# Substitutions in a nanobody designed against PMI1

The target is PLASTID MOVEMENT IMPAIRED 1 (PMI1) from Arabidopsis thaliana.

Target sequence: LVRIGMQKLSCLLSVEVVAAQNLPASMNGLRLGVCVRKKETKDGAVQTMPCRVSQGSADFEETLFIKCHVYYSPANGKGSPAKFEARPFLFYLFAVDAKELEFGRHVVDLSELIQESVEKMNYEGARVRQWDMNWGLSGKAKGGELALKLGFQI

Starting nanobody, numbered sequentially along the chain: EVQLVESGGGLVQPGGSLRLSCAASGFTISSGYWIGWVRRAPGKGEELVARISGSGDYTSYANSVKGRFTISADISKNTAYLQMNSLRVEDTAVYYCARDSPYEYSFDYWGQGTLVTVSS

Co-folded model of the target and the binder:
């Protein structure tokens, strides 16, 4: 289906994967990774290098960059703001050597981050381009959290 | 046969720059075969520095070098590059180019390494 009247915005999504923290002692020694993929397709996934859990933490300290596109309808001179088409990304922690384990999934829509940045500039004069995330984990990792920093460039 | 040949290492003062090159042969840099830079400082283990997919659409960096180092690739030359700016003494290490598969979780082929020394 053609996106009539929409323009294409090239974006660079940045995902700073800080750490998985407060993990149960039973997870010490596991090798963990964090995967980011486009929710709409099964290709285009990127993941951190494996990081071994020690003392309840896997300290990734790795930033992933993903080129992508977001379609939008431009703002007009009559007060209609730009509208951005959904661009969801799926995020999850996984165990490299035990992929049957699940620790929860999170979805972030890049279009919503872009829209928030535009709105804050328009109404508050503030440039917002980084979002700090602390996501609760589930399953074997219940009680732990995944710390990320999300951003984008155009 | 798969080969990776690094070049560009040397001695540089803090704040300086170097550009490392990694010429690959025996495979094509692609979405299934990434190139990574890994470093080993004296007495320390291996540290990932940066990785790039063949398309360039996916890159990653250790947070310790993000913003200072830039990985790139020239597919027509089957060569990856690491531009290192704002070098610090703690960047002193032997830098290895290595082939990576993002789904295999390991580097299977390594170059011989090139020494980078950052010293005043």
């Amino acid at each position: 289906l053609v996106r009539i009247g929409m323009q294409k915005l090239s974006c660079l999504l940045s995902v700073e994967v800080v750490a998985a923290q407060n993990l149960p002692a039973s997870m010490n020694g596991l090798r963990l990774g964090v995967c980011v993929r486009k929710k709409e397709t099964k290709d285009g996934a990127v993941q951190t290098m494996p990081c071994r859990v020690s003392q309840g933490s896997a300290d990734f300290e790795e930033t992933l960059f993903i080129k992508c596109h977001v379609y939008y309808s431009p703002a007009n001179g009559k007060g209609s703001p730009a509208k951005f088409e959904a661009r969801p990304f799926l995020f999850y922690l996984f165990a490299v050597d035990a992929k049957e384990l699940e620790f929860g999934r999170h979805v972030v829509d890049l279009s919503e981050l872009i829209q928030e940045s535009v709105e804050k500039m328009n109404y508050e004069g503030a440039r917002v381009r980084q979002w700090d995330m602390n996501w609760g984990l589930s399953g074997k990792a219940k009680g732990g959290e995944l710390a990320l920093k999300l951003g984008f460039q155009i | 046969e798969v080969q990776l040949v690094e070049s560009g290492g040397g001695l540089v003062q803090p704040g300086g720059s170097l550009r490392l090159s990694c010429a690959a042969s025996g495979f094509t840099i692609s979405s299934g075969y990434w190139i990574g830079w890994v470093r080993r400082a004296p007495g320390k283990g291996e540290e990932l520095v940066a990785r790039i997919s063949g398309s360039g659409d996916y890159t990653s960096y250790a947070n310790s070098v993000k913003g200072r180092f830039t990985i790139s690739a020239d597919i027509s030359k089957n060569t990856a590059y690491l531009q290192m700016n704002s070098l610090r003494v703690e960047d002193t290490a032997v830098y290895y180019c290595a082939r990576d598969s993002p789904y295999e979780y390991s580097f299977d082929y390594w170059g011989q390494g090139t020494l980078v020394t950052v010293s005043s």

All structures and binding effects described here are computed predictions, and none has been measured.

## I29F and G32E

The first mutant alters Ile29 and Gly32 in the nanobody's CDR1, neither of which has a persistent contact with PMI1. The pair is predicted to stabilize the complex, and the mutant becomes the current lead. Phe29 and Glu32 do not engage the target either, so direct contacts cannot explain the gain.

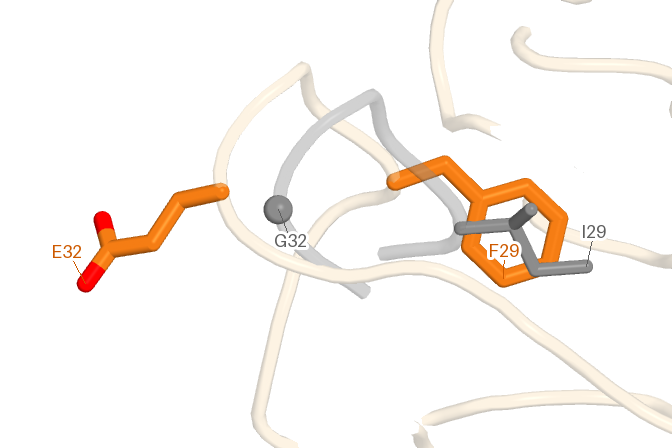
I29F and G32E, with old side chains gray and new ones orange; target residues, blue in close-ups, are too distant to appear here. In every panel, a dashed line is a polar contact in that particular model; a bond that most other predictions lack is treated as absent in the text.

## Y105W

Tyr105 in CDR3 lies against target Gln47, Pro50, Phe94, Val96 and Lys99, and forms a hydrogen bond with that lysine. With tryptophan in its place, predicted binding is probably weaker, and the tyrosine stays.

The indole keeps the other partners but loses Lys99, while binder Leu48 parts from target Glu62. Both rings appear to suit this largely nonpolar patch, but tyrosine may be better at reaching the polar group on its rim.

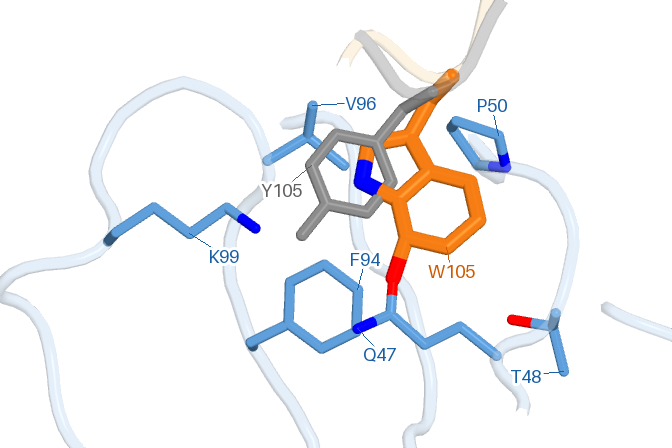
Y105W beside target Gln47, Pro50, Phe94, Val96 and Lys99.

## Y58M, T59M and F107V

In CDR2, Tyr58 covers target Gly44, Val46 and Ile66, and Thr59 pairs its backbone with that of target Phe65. Phe107 in CDR3 rests on target Met49. Replacing all three is predicted to be neutral, leaving the current lead unchanged.

Met58 keeps the tyrosine's partners and adds target Ala45. Met59 preserves the backbone bond and extends over target Phe65 and Lys67. The shorter Val107, however, no longer reaches Met49, and binder Tyr105 loses target Pro50. Gains in CDR2 may offset losses in CDR3.

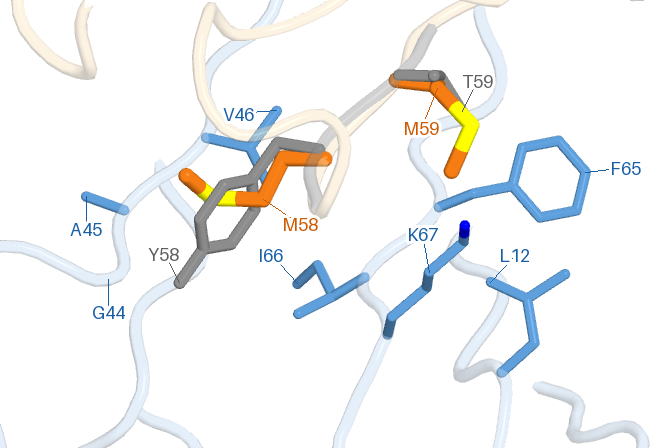
Y58M and T59M with nearby target residues, including Gly44, Ala45, Val46, Phe65, Ile66 and Lys67.

## K66A, Y103E and E104L

Lys66 in the nanobody framework forms a salt bridge with target Glu16, hydrogen-bonds to Thr63 and lies along Thr63 and Phe65. Tyr103 and Glu104 in CDR3 have no lasting partners on PMI1. Predicted binding is slightly stronger with the three substitutions, and all are carried forward.

Ala66 only grazes Thr63, and Glu103 and Leu104 gain no stable contacts, so the interface offers no clear explanation. An exposed salt bridge often barely repays the cost of desolvating its charges, which could make this one dispensable. Alternatively, the CDR3 changes may mask its loss.

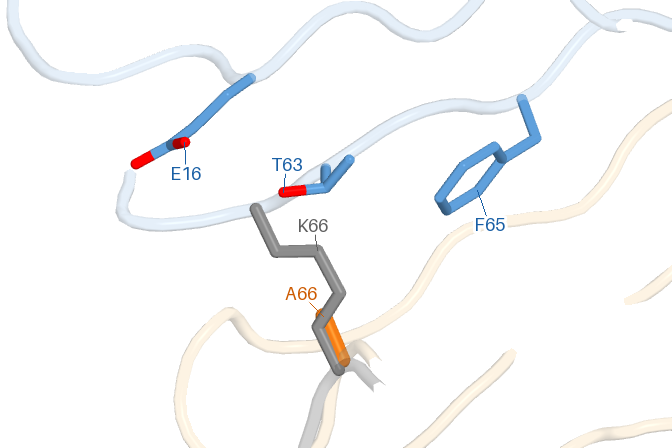
K66A opposite target Glu16, Thr63 and Phe65.

## E32R and S106D

Binder Glu32 makes no sustained contact with PMI1, while Ser106 in CDR3 brushes target Met49. Together the substitutions are predicted to destabilize the complex, and neither is kept.

Arg32 and Asp106 find no regular partners, and binder Asp57 stops nestling against target Lys67. A carboxylate may be poorly suited to the nonpolar neighborhood of Met49, although this mutant alone cannot separate that effect from the charge reversal in CDR1.

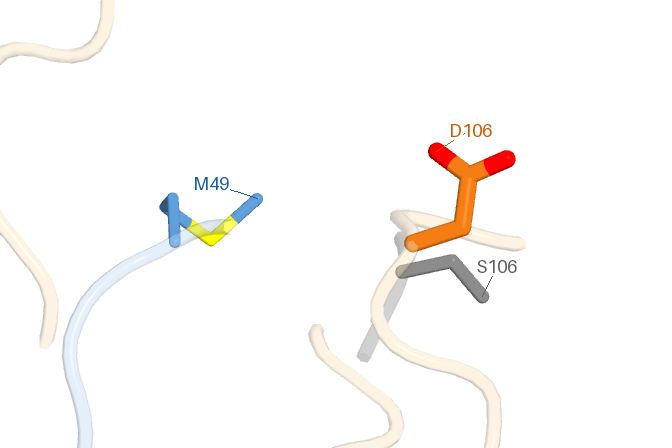
S106D near target Met49.

## F29Y and E32R

Here the same charge reversal accompanies a hydroxyl added to binder Phe29. Neither original residue engages PMI1. Predicted binding is essentially unchanged, and the current lead stands.

Tyr29 and Arg32 remain outside the interface. Packing between binder Asp57 and target Lys67 disappears again, suggesting that neither this loss nor Arg32 is enough to explain the preceding result.

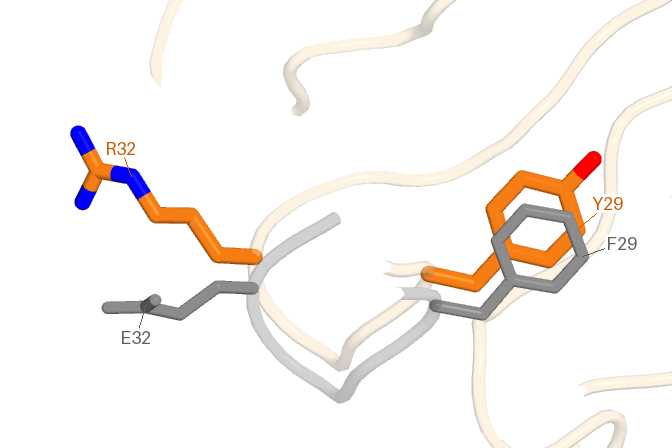
F29Y and E32R, with no target residue near enough to draw.

## W34M, Y58W and T59H

Trp34 in CDR1 touches target Val46. In the current lead, Tyr58 spans target Gly44, Ala45, Val46 and Ile66, and Thr59 makes its backbone bond to target Phe65. The combination is predicted to be neutral and is not adopted.

Met34 loses Val46, and Trp58 retains only Val46 and Ile66. His59 keeps the backbone bond and leans on Phe65, while the backbone of binder Gly56 gains a hydrogen bond to target Lys67. Elsewhere the binder gives up the packing of Asp57 on Lys67, the bond from Pro102 to Gln47 and the contact of Tyr105 with Pro50. The additions along the target strand may compensate for these losses.

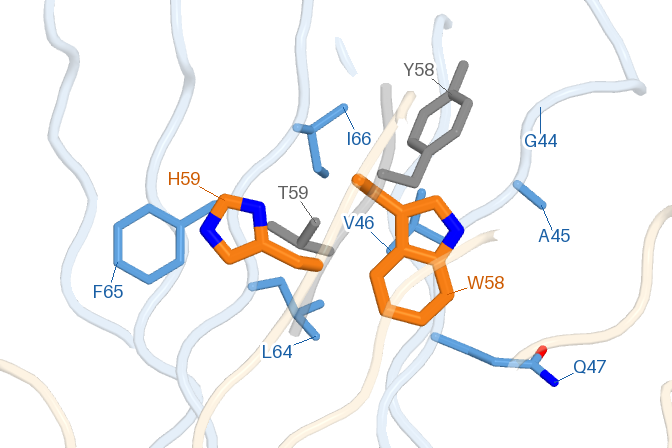
Y58W and T59H among target residues Gly44 to Gln47 and Leu64 to Ile66.

## E32R and S106A

This mutant removes the hydroxyl of binder Ser106, at the fringe of target Met49, and again replaces the noncontacting Glu32. It is predicted to be slightly deleterious, so the current lead is retained.

Neither new residue holds a target contact. Because the earlier S106D mutant also carries Arg32, the comparison suggests that alanine is less costly than aspartate at position 106. Serine may help through its faint contact or by shaping the loop.

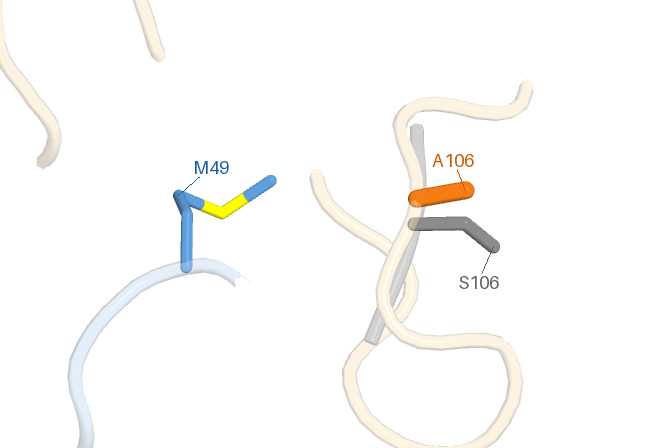
S106A near target Met49.

## R51H, T59V, Y105M and S106W

Arg51 in CDR2 hydrogen-bonds to the backbone of target Gln47, lies against Met49 and forms a salt bridge with Glu62. Binder Thr59 pairs with target Phe65, Tyr105 occupies the patch around target Phe94, and Ser106 skims Met49. Predicted binding is far weaker after these substitutions, and the mutant is set aside.

No reliable bound arrangement emerges, so new contacts cannot be assigned. Histidine, shorter and usually uncharged, is unlikely to reproduce the arginine's network, and methionine lacks the tyrosine's flat ring. Either change could contribute, as could Val59 or the bulk of Trp106.

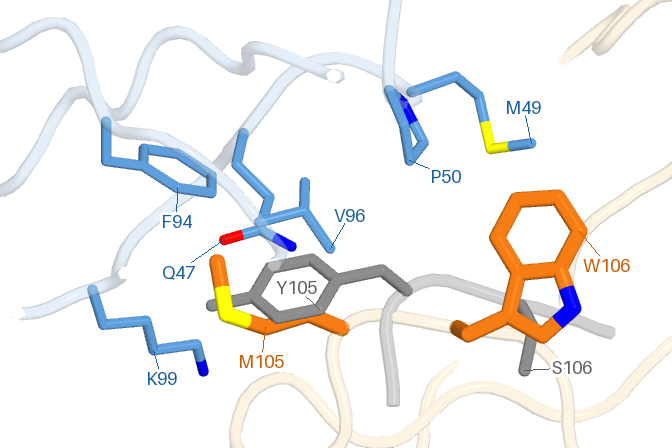
Y105M and S106W with target Gln47, Met49, Pro50, Phe94, Val96 and Lys99.

## E32R, D100Y, E103S, L104E and Y105W

Of these five binder residues, only Tyr105 consistently meets PMI1, at Gln47, Pro50, Phe94, Val96 and Lys99. The set is predicted to be slightly beneficial, and this mutant becomes the current lead.

Tyr100 now reaches target Met49, and Trp105 covers the same patch as the tyrosine, this time including Lys99. Arg32, Ser103 and Glu104 have no persistent partners. Aromatic rings associate favorably with methionine, making Tyr100 a plausible source of the gain, but its effect is not isolated.

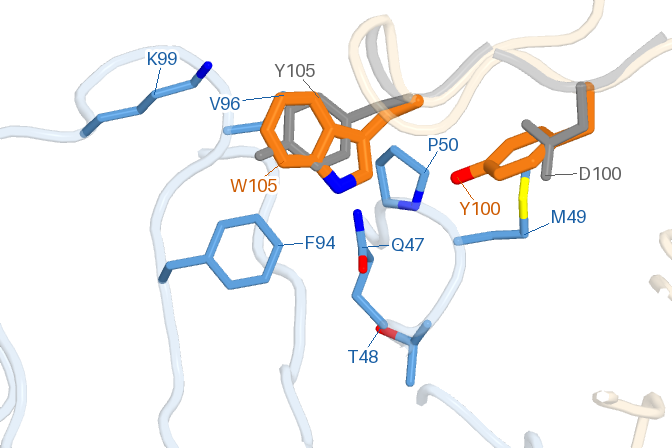
Y105W and D100Y beside target Gln47, Met49, Pro50, Phe94, Val96 and Lys99.

## F29I, R32N and W105Y

Binder Phe29 and Arg32 lie outside the interface, while Trp105 sits on the patch bordered by target Lys99. The substitutions restore the starting residues at 29 and 105 and put asparagine at 32. They are predicted to stabilize the complex slightly, and all three enter the current lead.

Ile29 and Asn32 make no lasting contacts. Tyr105 keeps the tryptophan's partners and adds the hydrogen bond to Lys99. A benefit from that bond would agree with the single Y105W mutant, though the CDR1 changes may also contribute.

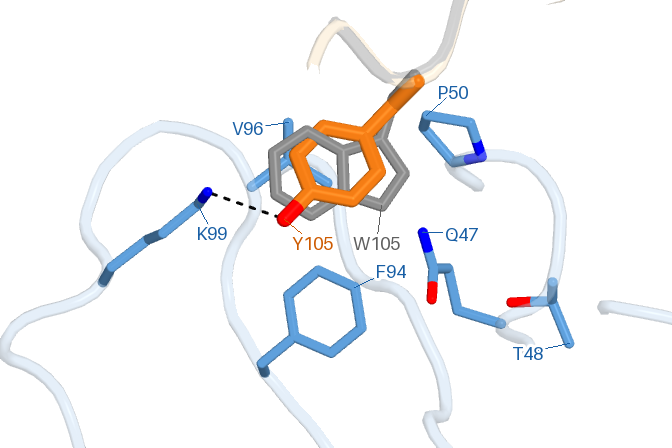
W105Y beside target Gln47, Pro50, Phe94, Val96 and Lys99.

## A66S

Framework Ala66 has only a glancing contact with target Thr63. Serine is predicted to be neutral, and alanine remains. Ser66 lightly touches target Thr63 and Phe65 without forming a hydrogen bond, probably because it is too short to engage the strand firmly.

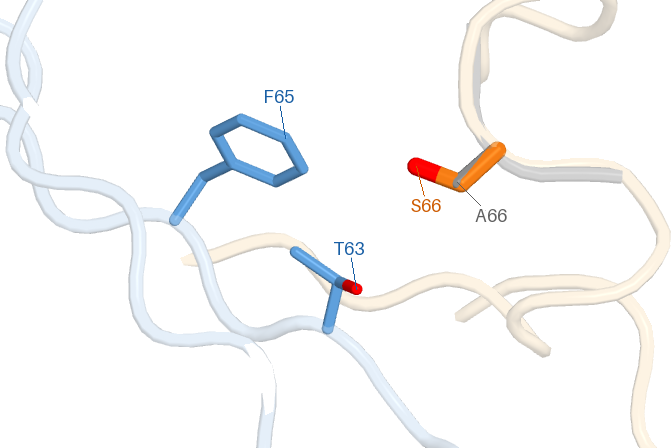
A66S opposite target Thr63 and Phe65.

## N32R and P102Q

Binder Asn32 has no regular target partner, whereas the backbone of Pro102 in CDR3 hydrogen-bonds to target Gln47. Changing both leaves predicted binding about the same, and the current lead is kept.

Gln102 bonds to Gln47 and to the backbone of target Ala45, while Arg32 stays unengaged. Binder Tyr58 loses Ala45, however, and Tyr105 loses target Val96. The added polar interaction may be balanced by poorer packing or by the loss of proline's rigidity.

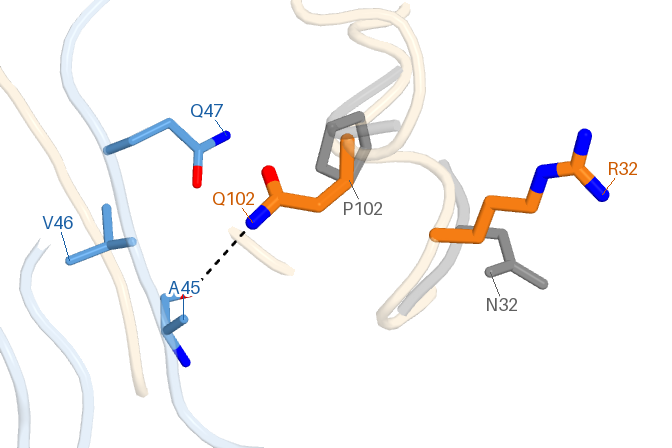
P102Q and N32R, with target Ala45, Val46 and Gln47.

## Y58F

This substitution removes the hydroxyl from binder Tyr58, which contacts target Gly44, Ala45, Val46 and Ile66. The predicted effect is neutral, and tyrosine is retained.

Phe58 settles against target Val46 and Leu64. Binder Trp34 loses Val46, and Pro102 loses its bond to target Gln47. The surface seems to accept more than one nonpolar arrangement, with little dependence on the hydroxyl.

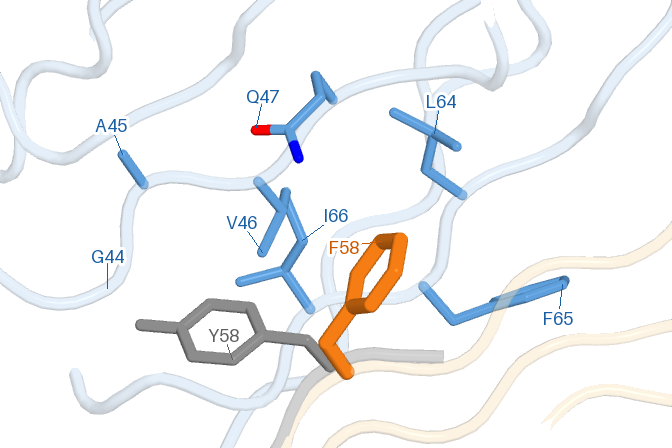
Y58F among target residues Gly44 to Gln47 and Leu64 to Ile66.

## The resulting design

The best design overall is the lead reached with F29I, R32N and W105Y: EVQLVESGGGLVQPGGSLRLSCAASGFTISSNYWIGWVRRAPGKGEELVARISGSGDYTSYANSVAGRFTISADISKNTAYLQMNSLRVEDTAVYYCARYSPSEYSFDYWGQGTLVTVSS

It differs from the starting nanobody by G32N, K66A, D100Y and Y103S. Its predicted binding is far stronger than that of the start, and its interface is modelled with confidence.

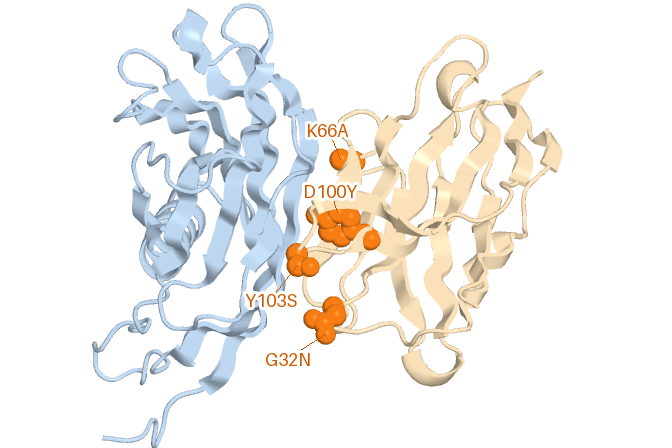
The final complex, with PMI1 pale blue, the nanobody pale orange and the side chains that differ from the start as orange spheres.

## What PMI1 asks of a binder

The predictions favor a nanobody that pairs with the target strand from Glu61 to Lys67, using the backbones of binder Asp57, Thr59, Tyr61 and Asn63. Backbone pairing probably explains why position 59 can also hold methionine or histidine. Polar side chains reinforce it: binder Arg51 and Ser60 engage target Glu62, and Asn63 bonds to target Glu16 and Thr63. None of these is varied alone, so their importance is inferred from the modelled structure.

The favored design also covers the target's nonpolar surfaces. Binder Leu48, Arg51, Tyr100 and Phe107 surround target Met49, while Trp34 and Tyr58 meet target Val46, with other large nonpolar residues apparently tolerated at 58. The patch formed by target Pro50, Phe94 and Val96 suits an aromatic residue at binder position 105, probably tyrosine by preference, since it can also bond to Lys99.

Small residues suffice at binder position 66, and positions 29, 32, 103 and 104 offer no contact-based rule. The predictions favor keeping Ser106, especially over aspartate, and weigh strongly against replacing Arg51, Thr59, Tyr105 and Ser106 together as tried here. They show no advantage in gaining contacts in CDR2 or at position 102 at the expense of existing packing.